# Substitutions in a nanobody against a DUF4286 family protein

The target is a DUF4286 family protein from Bacteroidota: MIVYNVTCNLNPSISEEWLNWMVTEHIPEVMGTGCFLEYKILKLLTESADNEGVNYAIQYTAASMSDYEKYKTFHAPILQAKTQKKYGNSILAYRSLLEIIL

The starting binder is a nanobody, numbered sequentially along its chain rather than by an antibody scheme: EVQLVESGGGVVQPGGSLRLSCAASGFILSTGSAYWYRQAAGIERELIASIDKDGDTTYVDSVKGRFTISRDNSENTMYLQMNSLRAEDTGLYYCAKHKVVWDPRRGRLGGYYYWGQGTLVTVSS

Here is the predicted structure of the unmutated complex.
Amino acid sequence: MIVYNVTCNLNPSISEEWLNWMVTEHIPEVMGTGCFLEYKILKLLTESADNEGVNYAIQYTAASMSDYEKYKTFHAPILQAKTQKKYGNSILAYRSLLEIIL
Amino acid sequence: EVQLVESGGGVVQPGGSLRLSCAASGFILSTGSAYWYRQAAGIERELIASIDKDGDTTYVDSVKGRFTISRDNSENTMYLQMNSLRAEDTGLYYCAKHKVVWDPRRGRLGGYYYWGQGTLVTVSS
């Protein structure tokens, strides 16, 4: 199985509103595409630097690389653009792709 | 009872225009995001335009400036105005509505899409 991980760095002033939007709007939109089986949203606790911001990881589990590629090609352009339009430069997103070994 | 019904597809020459309609019944279209997808032969459905509950619109680059999504809340109907049509716009066009649902088995919110049947657009050269 494949995990599509999105790590988001946010200003603390928007984090509560963003988290509510993620849980009530964006994550359900992504799950509704049928490309993913499960999701987790996690808060990163190891931010010991004096930098501003909070970090969250959203992890979507796809059954296969093919299911992830369908999402990336046919759904992600709009869904990512909607996030960019709503939050712009207030969020930095880092994306990685993981394989579940165990 | 929930239905989405597309109409307005047809055959058009390159550079031409069509207006697609998506009539909703059994729910209120403006309560969340609604979408247009298109599907070319042998390819998965592609999300090309979105309108949210506040009326904010988003498009893929390939249709930006040529297509306009809109919604008439009094008629519970969504539209796609397609201008400057090209051969690559040929395909089956679906409207979709995202619904947020409570997933009691996982104790969290989930989502799924309602789909219409599609309306065929052919841009003949």

The site is mostly helical. On one side, the target's acidic Glu25, Glu29 and Glu38 accompany Pro28, Gly32 and Tyr39. On the other, its Phe74, His75 and Ile78 offer a packing surface beside Lys82 and Lys85. The binder's CDR3 loop covers the acidic side, its framework and much of CDR2 meet the other, and CDR1 reaches both. All structures and changes in binding here are computed predictions, not measurements.

## CDR1 and the target's Glu29

Round 1. There is reason to expect that arginine in place of the binder's Tyr35, with methionine in place of Gly110, makes binding much weaker. In the parent sequence, the best design so far, Tyr35 hydrogen bonds to target Glu29, while Gly110 in CDR3 grazes target Pro28. Arginine could in principle pair with glutamate, but the variant has no reliable placement, and the two effects cannot be separated.

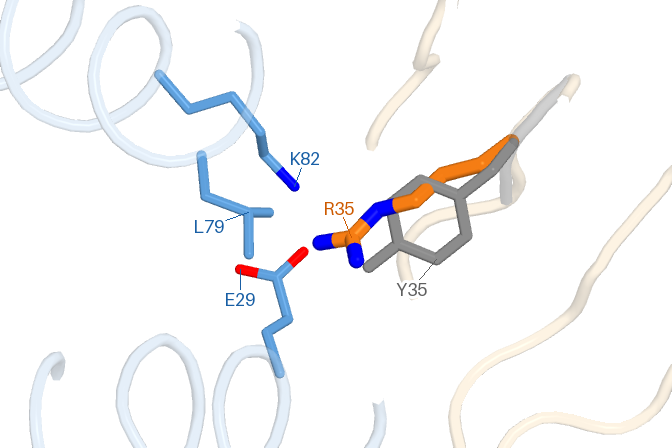
Arginine in place of Tyr35, overlaid on the parent's pose, with the old side chain gray, the new one orange and target Glu29, Leu79 and Lys82 blue. These views use one predicted model apiece and draw its polar contacts as dashes; only those that persist from model to model count as bonds in the text.

Round 2. What asparagine in place of the binder's Tyr35 produces is much weaker predicted binding. No dependable complex emerges. Asparagine can donate a hydrogen bond, but it is far shorter than tyrosine, so the contact with target Glu29 may need the ring's reach and shape. Tyr35 stays.

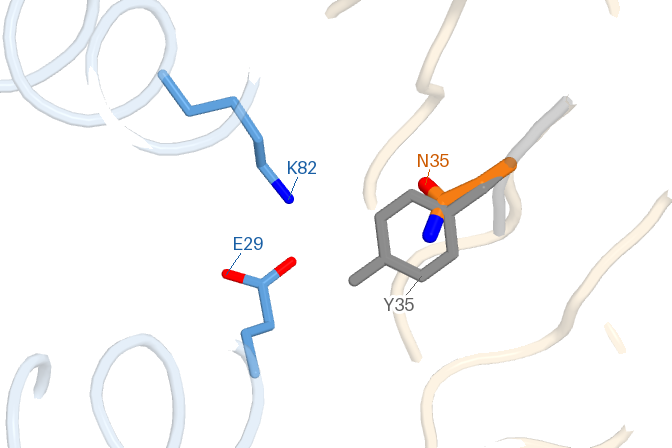
Asparagine in place of Tyr35, overlaid on the parent's pose, with target Glu29 and Lys82.

## CDR2 and CDR3 at the charged patches

Round 3. The complex with aspartate in place of the binder's Thr58 is predicted to be about as tight as with the parent sequence. This CDR2 threonine rests against target Ile78, Ala81 and Lys82. Aspartate gives up the Ile78 contact and gains a salt bridge to target Lys85, while binder Ser50 loses its hydrogen bond to target Lys82. The gain and losses plausibly cancel, and the substitution is not kept.

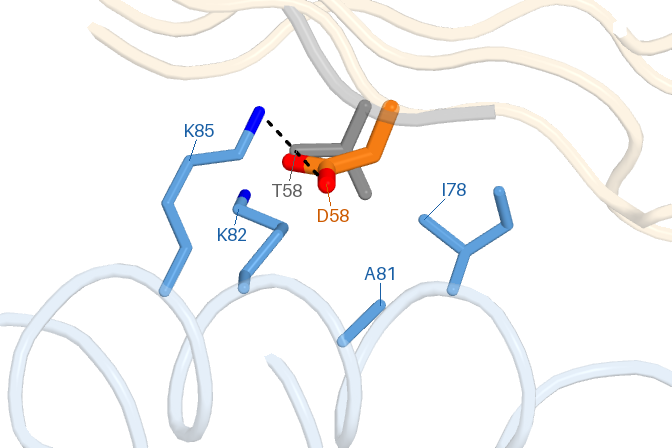
Aspartate in place of Thr58, with target Ile78, Ala81, Lys82 and Lys85.

Round 4. Tryptophan in place of the binder's Arg108 can be expected to weaken binding. This CDR3 arginine forms a salt bridge with target Glu38, lies against target Tyr39 and hydrogen bonds to its backbone. The variant's position is uncertain. Tryptophan offers packing surface but no charge, which probably suits this spot less well, and Arg108 stays.

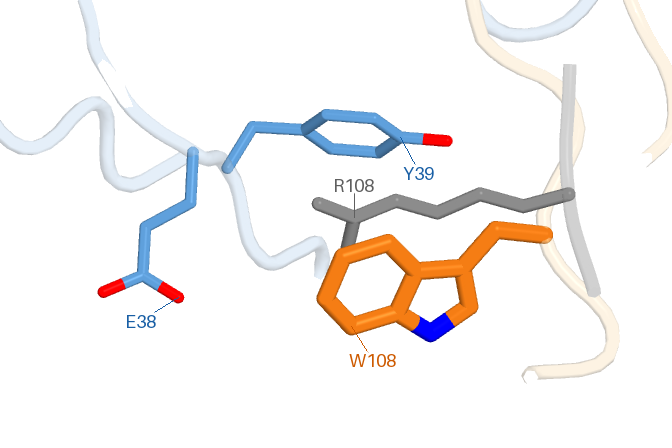
Tryptophan in place of Arg108, with target Glu38 and Tyr39.

## CDR3 over the target's Pro28

Round 5. Tryptophan in place of the binder's His98, with leucine in place of Gly110, produces much weaker predicted binding. His98 sits against target Pro28 and Glu29 and hydrogen bonds to the latter's backbone, and Gly110 also lies near that proline. Enlarging both may crowd the helix, though there is no trustworthy pose to confirm it. Both are dropped.

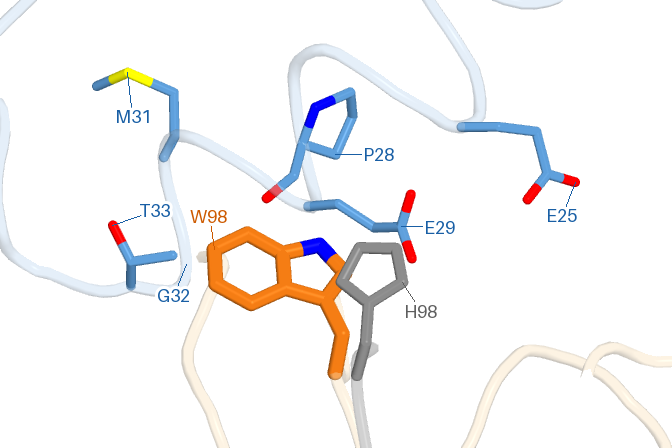
Tryptophan in place of His98, overlaid on the parent's pose, with target residues including Pro28, Glu29 and Gly32.

Round 6. The complex with arginine alone in place of the binder's His98 is predicted to be far looser than with the parent sequence. Histidine's fit against target Pro28 and Glu29 gives way to an unsettled binding mode. Despite the acidic surroundings, a long, charged side chain seems hard to accommodate here.

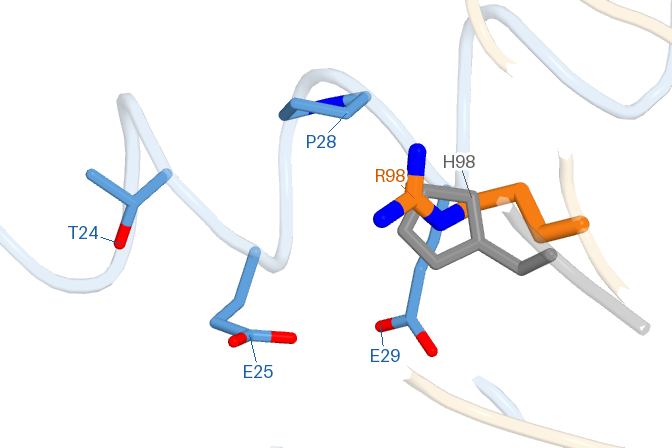
Arginine in place of His98, with target Thr24, Glu25, Pro28 and Glu29.

Round 7. There is reason to expect that alanine in place of the binder's Val100 makes binding neither stronger nor weaker. Alanine still meets target Pro28, suggesting that valine's extra methyl groups add little. Binder Ser50 loses its hydrogen bond to target Lys82 without evident cost. The parent sequence keeps valine.

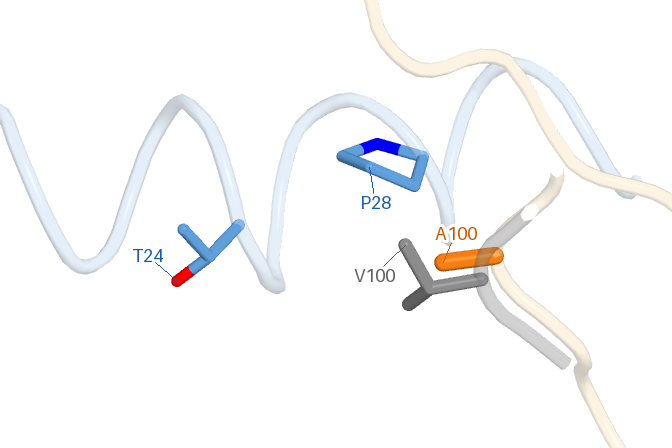
Alanine in place of Val100, with target Thr24 and Pro28.

Round 8. What lysine in place of the binder's His98 produces is much weaker computed binding. The variant cannot be placed reliably, so nothing clearly replaces the contacts with target Pro28 and Glu29. As with arginine, a charge in a closely packed spot may lose more by shedding water than it gains from nearby acids.

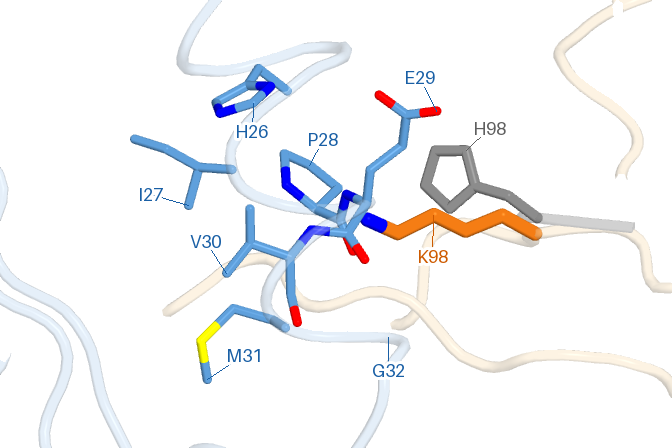
Lysine in place of His98, overlaid on the parent's pose, with target His26 through Gly32.

## Hydrogen bonds from the loops

Round 9. The complex with arginine in place of the binder's Tyr35 and proline in place of Leu109 is expected to be far looser than with the parent sequence. Leu109 in CDR3 leans on target Thr24, and its backbone hydrogen bonds to target Tyr39. Proline restricts the backbone and lacks an amide hydrogen, which could disturb that arrangement. However, no credible pose results, and losing the tyrosine at target Glu29 might be enough by itself.

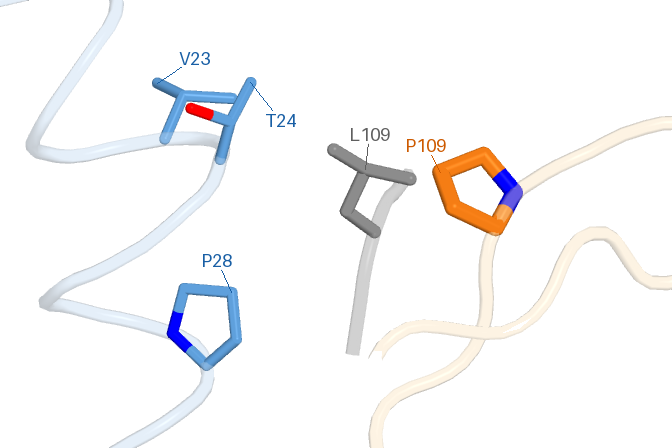
Proline in place of Leu109, overlaid on the parent's pose, with target Val23, Thr24 and Pro28.

Round 10. Leucine in place of the binder's Ser33, with alanine in place of Gly111, can be expected to weaken binding greatly. Ser33 in CDR1 hydrogen bonds to target Lys82, which leucine's side chain cannot do. Gly111 in CDR3 skims target Pro28, Met31 and Gly32, where a methyl group might strain the loop. The complex is poorly defined, and either substitution could be responsible.

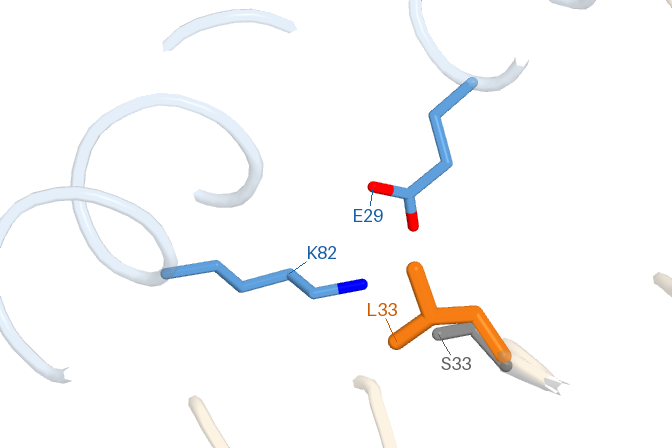
Leucine in place of Ser33, overlaid on the parent's pose, with target Glu29 and Lys82.

Round 11. Serine in place of the binder's Thr57, with phenylalanine in place of Tyr112, produces essentially unaltered predicted binding. Position 57 in CDR2 bonds to target Lys85 through its backbone, which serine preserves. Either ring at 112 in CDR3 only brushes target Gly32. Neither substitution is carried forward.

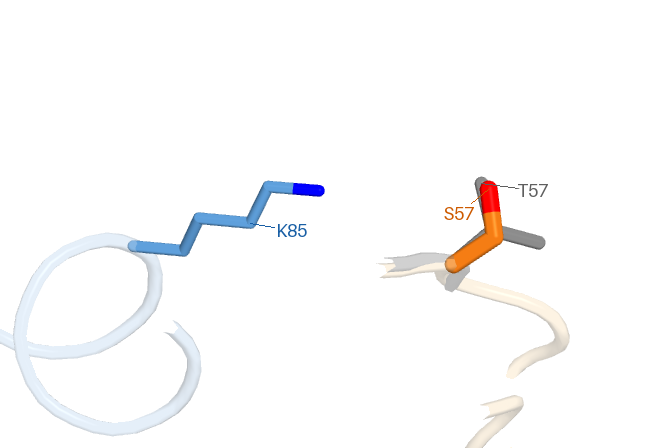
Serine in place of Thr57, with target Lys85.

## CDR3 along the acidic helix

Round 12. The complex with alanine in place of the binder's His98 and phenylalanine in place of Tyr113 is predicted to be tighter than with the parent sequence. Both old residues hydrogen bond to the backbone of target Glu29, and neither new one does. Ala98 has no steady contact, Phe113 still covers target Gly32, and binder Ser50 lets go of target Lys82. These losses do not explain the gain. Burying fewer polar groups may help, but neither substitution can be credited alone. Both enter the parent sequence.

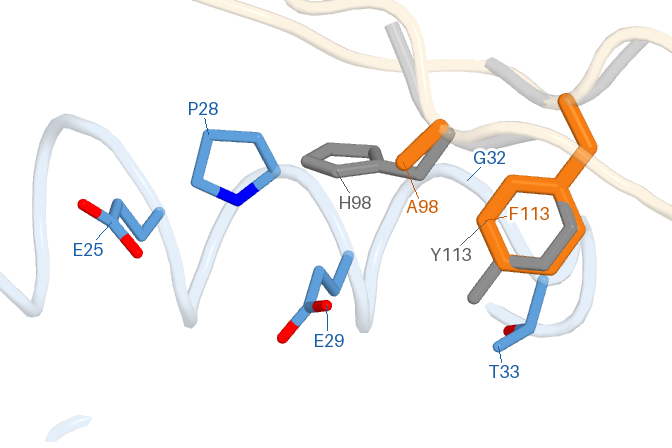
Alanine in place of His98 and phenylalanine in place of Tyr113, with target Glu25, Pro28, Glu29, Gly32 and Thr33.

Round 13. There is reason to expect that arginine in place of the binder's Gly110 makes binding stronger. Like glycine, it hardly reaches target Pro28, although binder Ser50 regains its bond to target Lys82. Direct contacts explain little, and longer-range attraction to the acidic surface or a less flexible loop are only possibilities. Arg110 is kept, and it argues against bulk at this position as the sole cause in rounds 1 and 5.

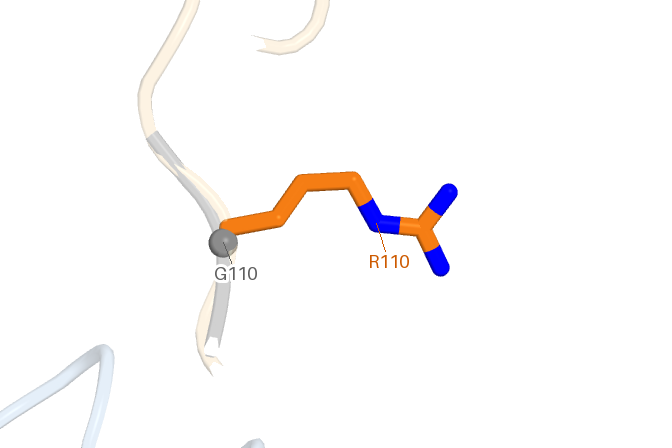
Arginine in place of Gly110, with no target residue near enough to draw.

Round 14. What phenylalanine in place of the binder's Leu109 and glutamate in place of Phe113 produce is much weaker predicted binding. In the parent sequence, Leu109 now fits against target Val23 and Thr24, and Phe113 against target Gly32. The variant finds no clear seat. The new ring may fit poorly, or glutamate may be repelled near target Glu29. Neither is kept.

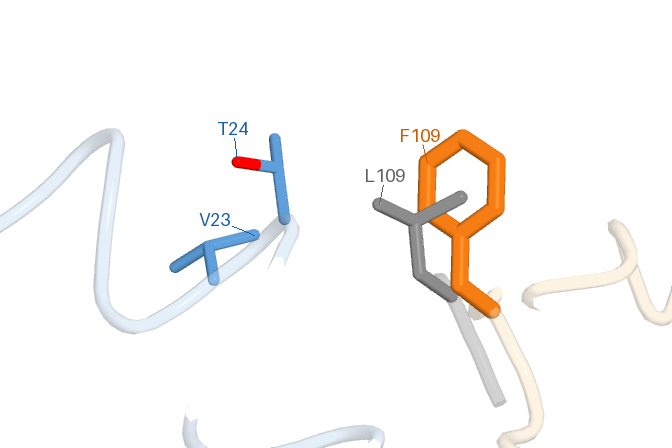
Phenylalanine in place of Leu109, overlaid on the parent's pose, with target Val23 and Thr24.

## CDR2 and CDR3 across the site

Round 15. The complex with histidine in place of the binder's Thr58 and alanine in place of Tyr59 is predicted to be far looser than with the parent sequence. His58 keeps target Ile78 and Lys82 but trades Ala81 for Lys85, and binder Arg106 stops packing against target Glu38. Position 59 in CDR2 stays marginal to target Ile78. Such modest shifts hardly explain the large loss, which might reflect an awkward histidine or lost support for the loop.

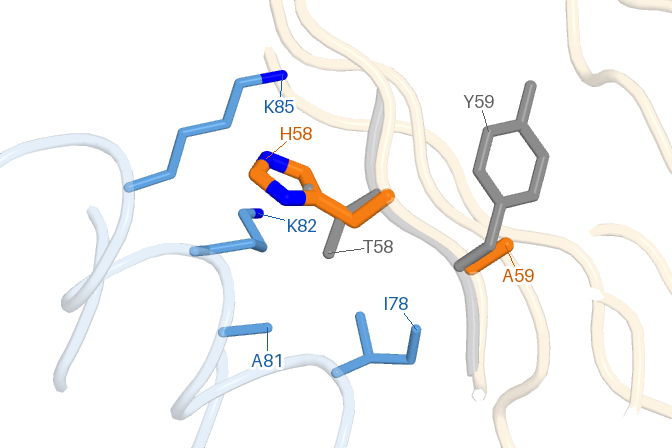
Histidine in place of Thr58 and alanine in place of Tyr59, with target Ile78, Ala81, Lys82 and Lys85.

Round 16. Aspartate in place of the binder's Thr58, with serine in place of Arg106, can be expected to make binding much weaker. Arg106 in CDR3 lies against target Glu38 in a salt bridge that serine cannot make, and the variant's placement is unreliable. Aspartate alone is neutral in round 3, which points toward the loss of Arg106, although the parent sequence has since changed.

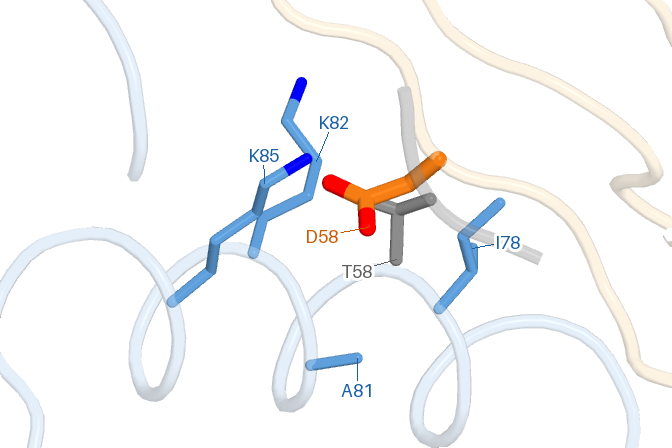
Aspartate in place of Thr58, with target Ile78, Ala81, Lys82 and Lys85.

Round 17. Methionine in place of the binder's Tyr59 produces about the same predicted binding. Either residue has only glancing contact with target Ile78. The ring thus seems dispensable, though this does not show whether alanine would do. Tyrosine stays.

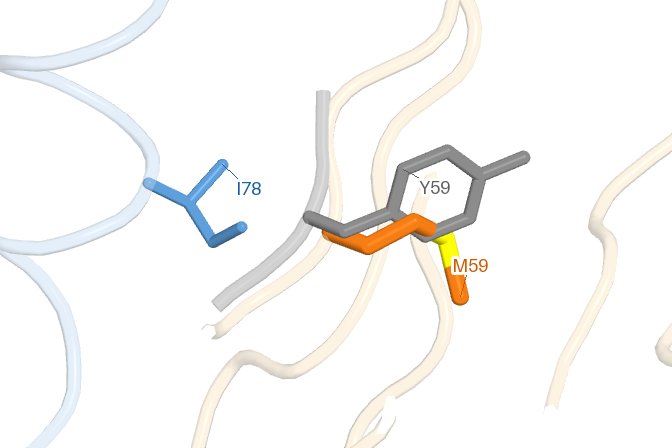
Methionine in place of Tyr59, with target Ile78.

Round 18. The complex with leucine in place of the binder's Ala98 is predicted to be tighter than with the parent sequence. Alanine scarcely reaches target Glu29, whereas leucine nestles against both it and Pro28. Leucine probably fills the space histidine left, without the charge of lysine or arginine. The gain comes despite the loss of a hydrogen bond that the parent makes from Ser33 to target Glu29, and of its Arg106 packing against target Glu38. Leu98 is kept.

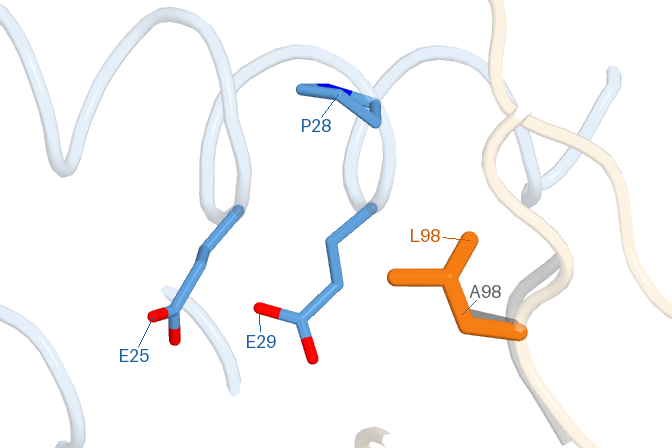
Leucine in place of Ala98, with target Glu25, Pro28 and Glu29.

## The whole interface

The best design carries Leu98, Arg110 and Phe113, and is predicted to bind far more strongly than the start, with a confidently modelled interface: EVQLVESGGGVVQPGGSLRLSCAASGFILSTGSAYWYRQAAGIERELIASIDKDGDTTYVDSVKGRFTISRDNSENTMYLQMNSLRAEDTGLYYCAKLKVVWDPRRGRLRGYFYWGQGTLVTVSS

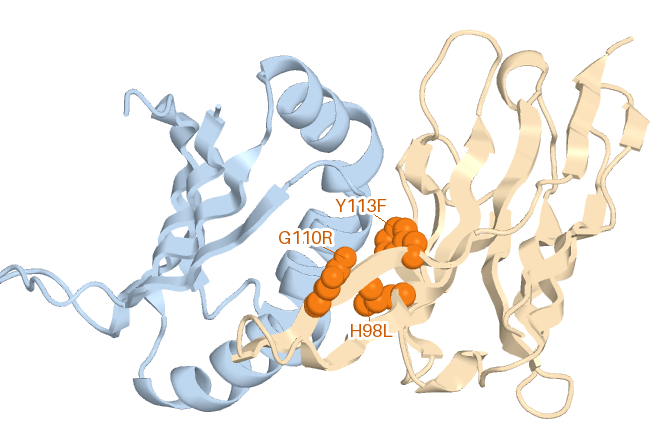
The final complex, with the target pale blue, the binder pale orange and side chains that differ from the start as orange spheres.

Along the acidic helix, the predictions favor nonpolar binder side chains: leucine at 98 against target Pro28 and Glu29, and phenylalanine at 113 over target Gly32 and Thr33, though the latter is never tested alone. Binder Leu109 adds packing and a backbone bond to target Tyr39. Arginine is favored at 108 and probably 106, which pair with target Glu38, and at 110, which has no clear partner.

Elsewhere, the predictions favor keeping binder Tyr35 for target Glu29 and, less certainly, Ser33 for target Lys82. Binder framework residues, including Tyr37 and Leu47, cover the target surface around Phe74, His75 and Ile78, but go untested. Binder positions 57, 58, 59, 100 and 112 each tolerate a modest change without gain.

The clearest things to avoid in the binder are lysine or arginine at 98, asparagine at 35 and tryptophan at 108. Proline or phenylalanine at 109, glutamate at 113 and histidine at 58 are suspect only from paired substitutions. Overall, the predictions favor positive charge near the target's Glu38 and uncharged packing directly against its Pro28 and Glu29.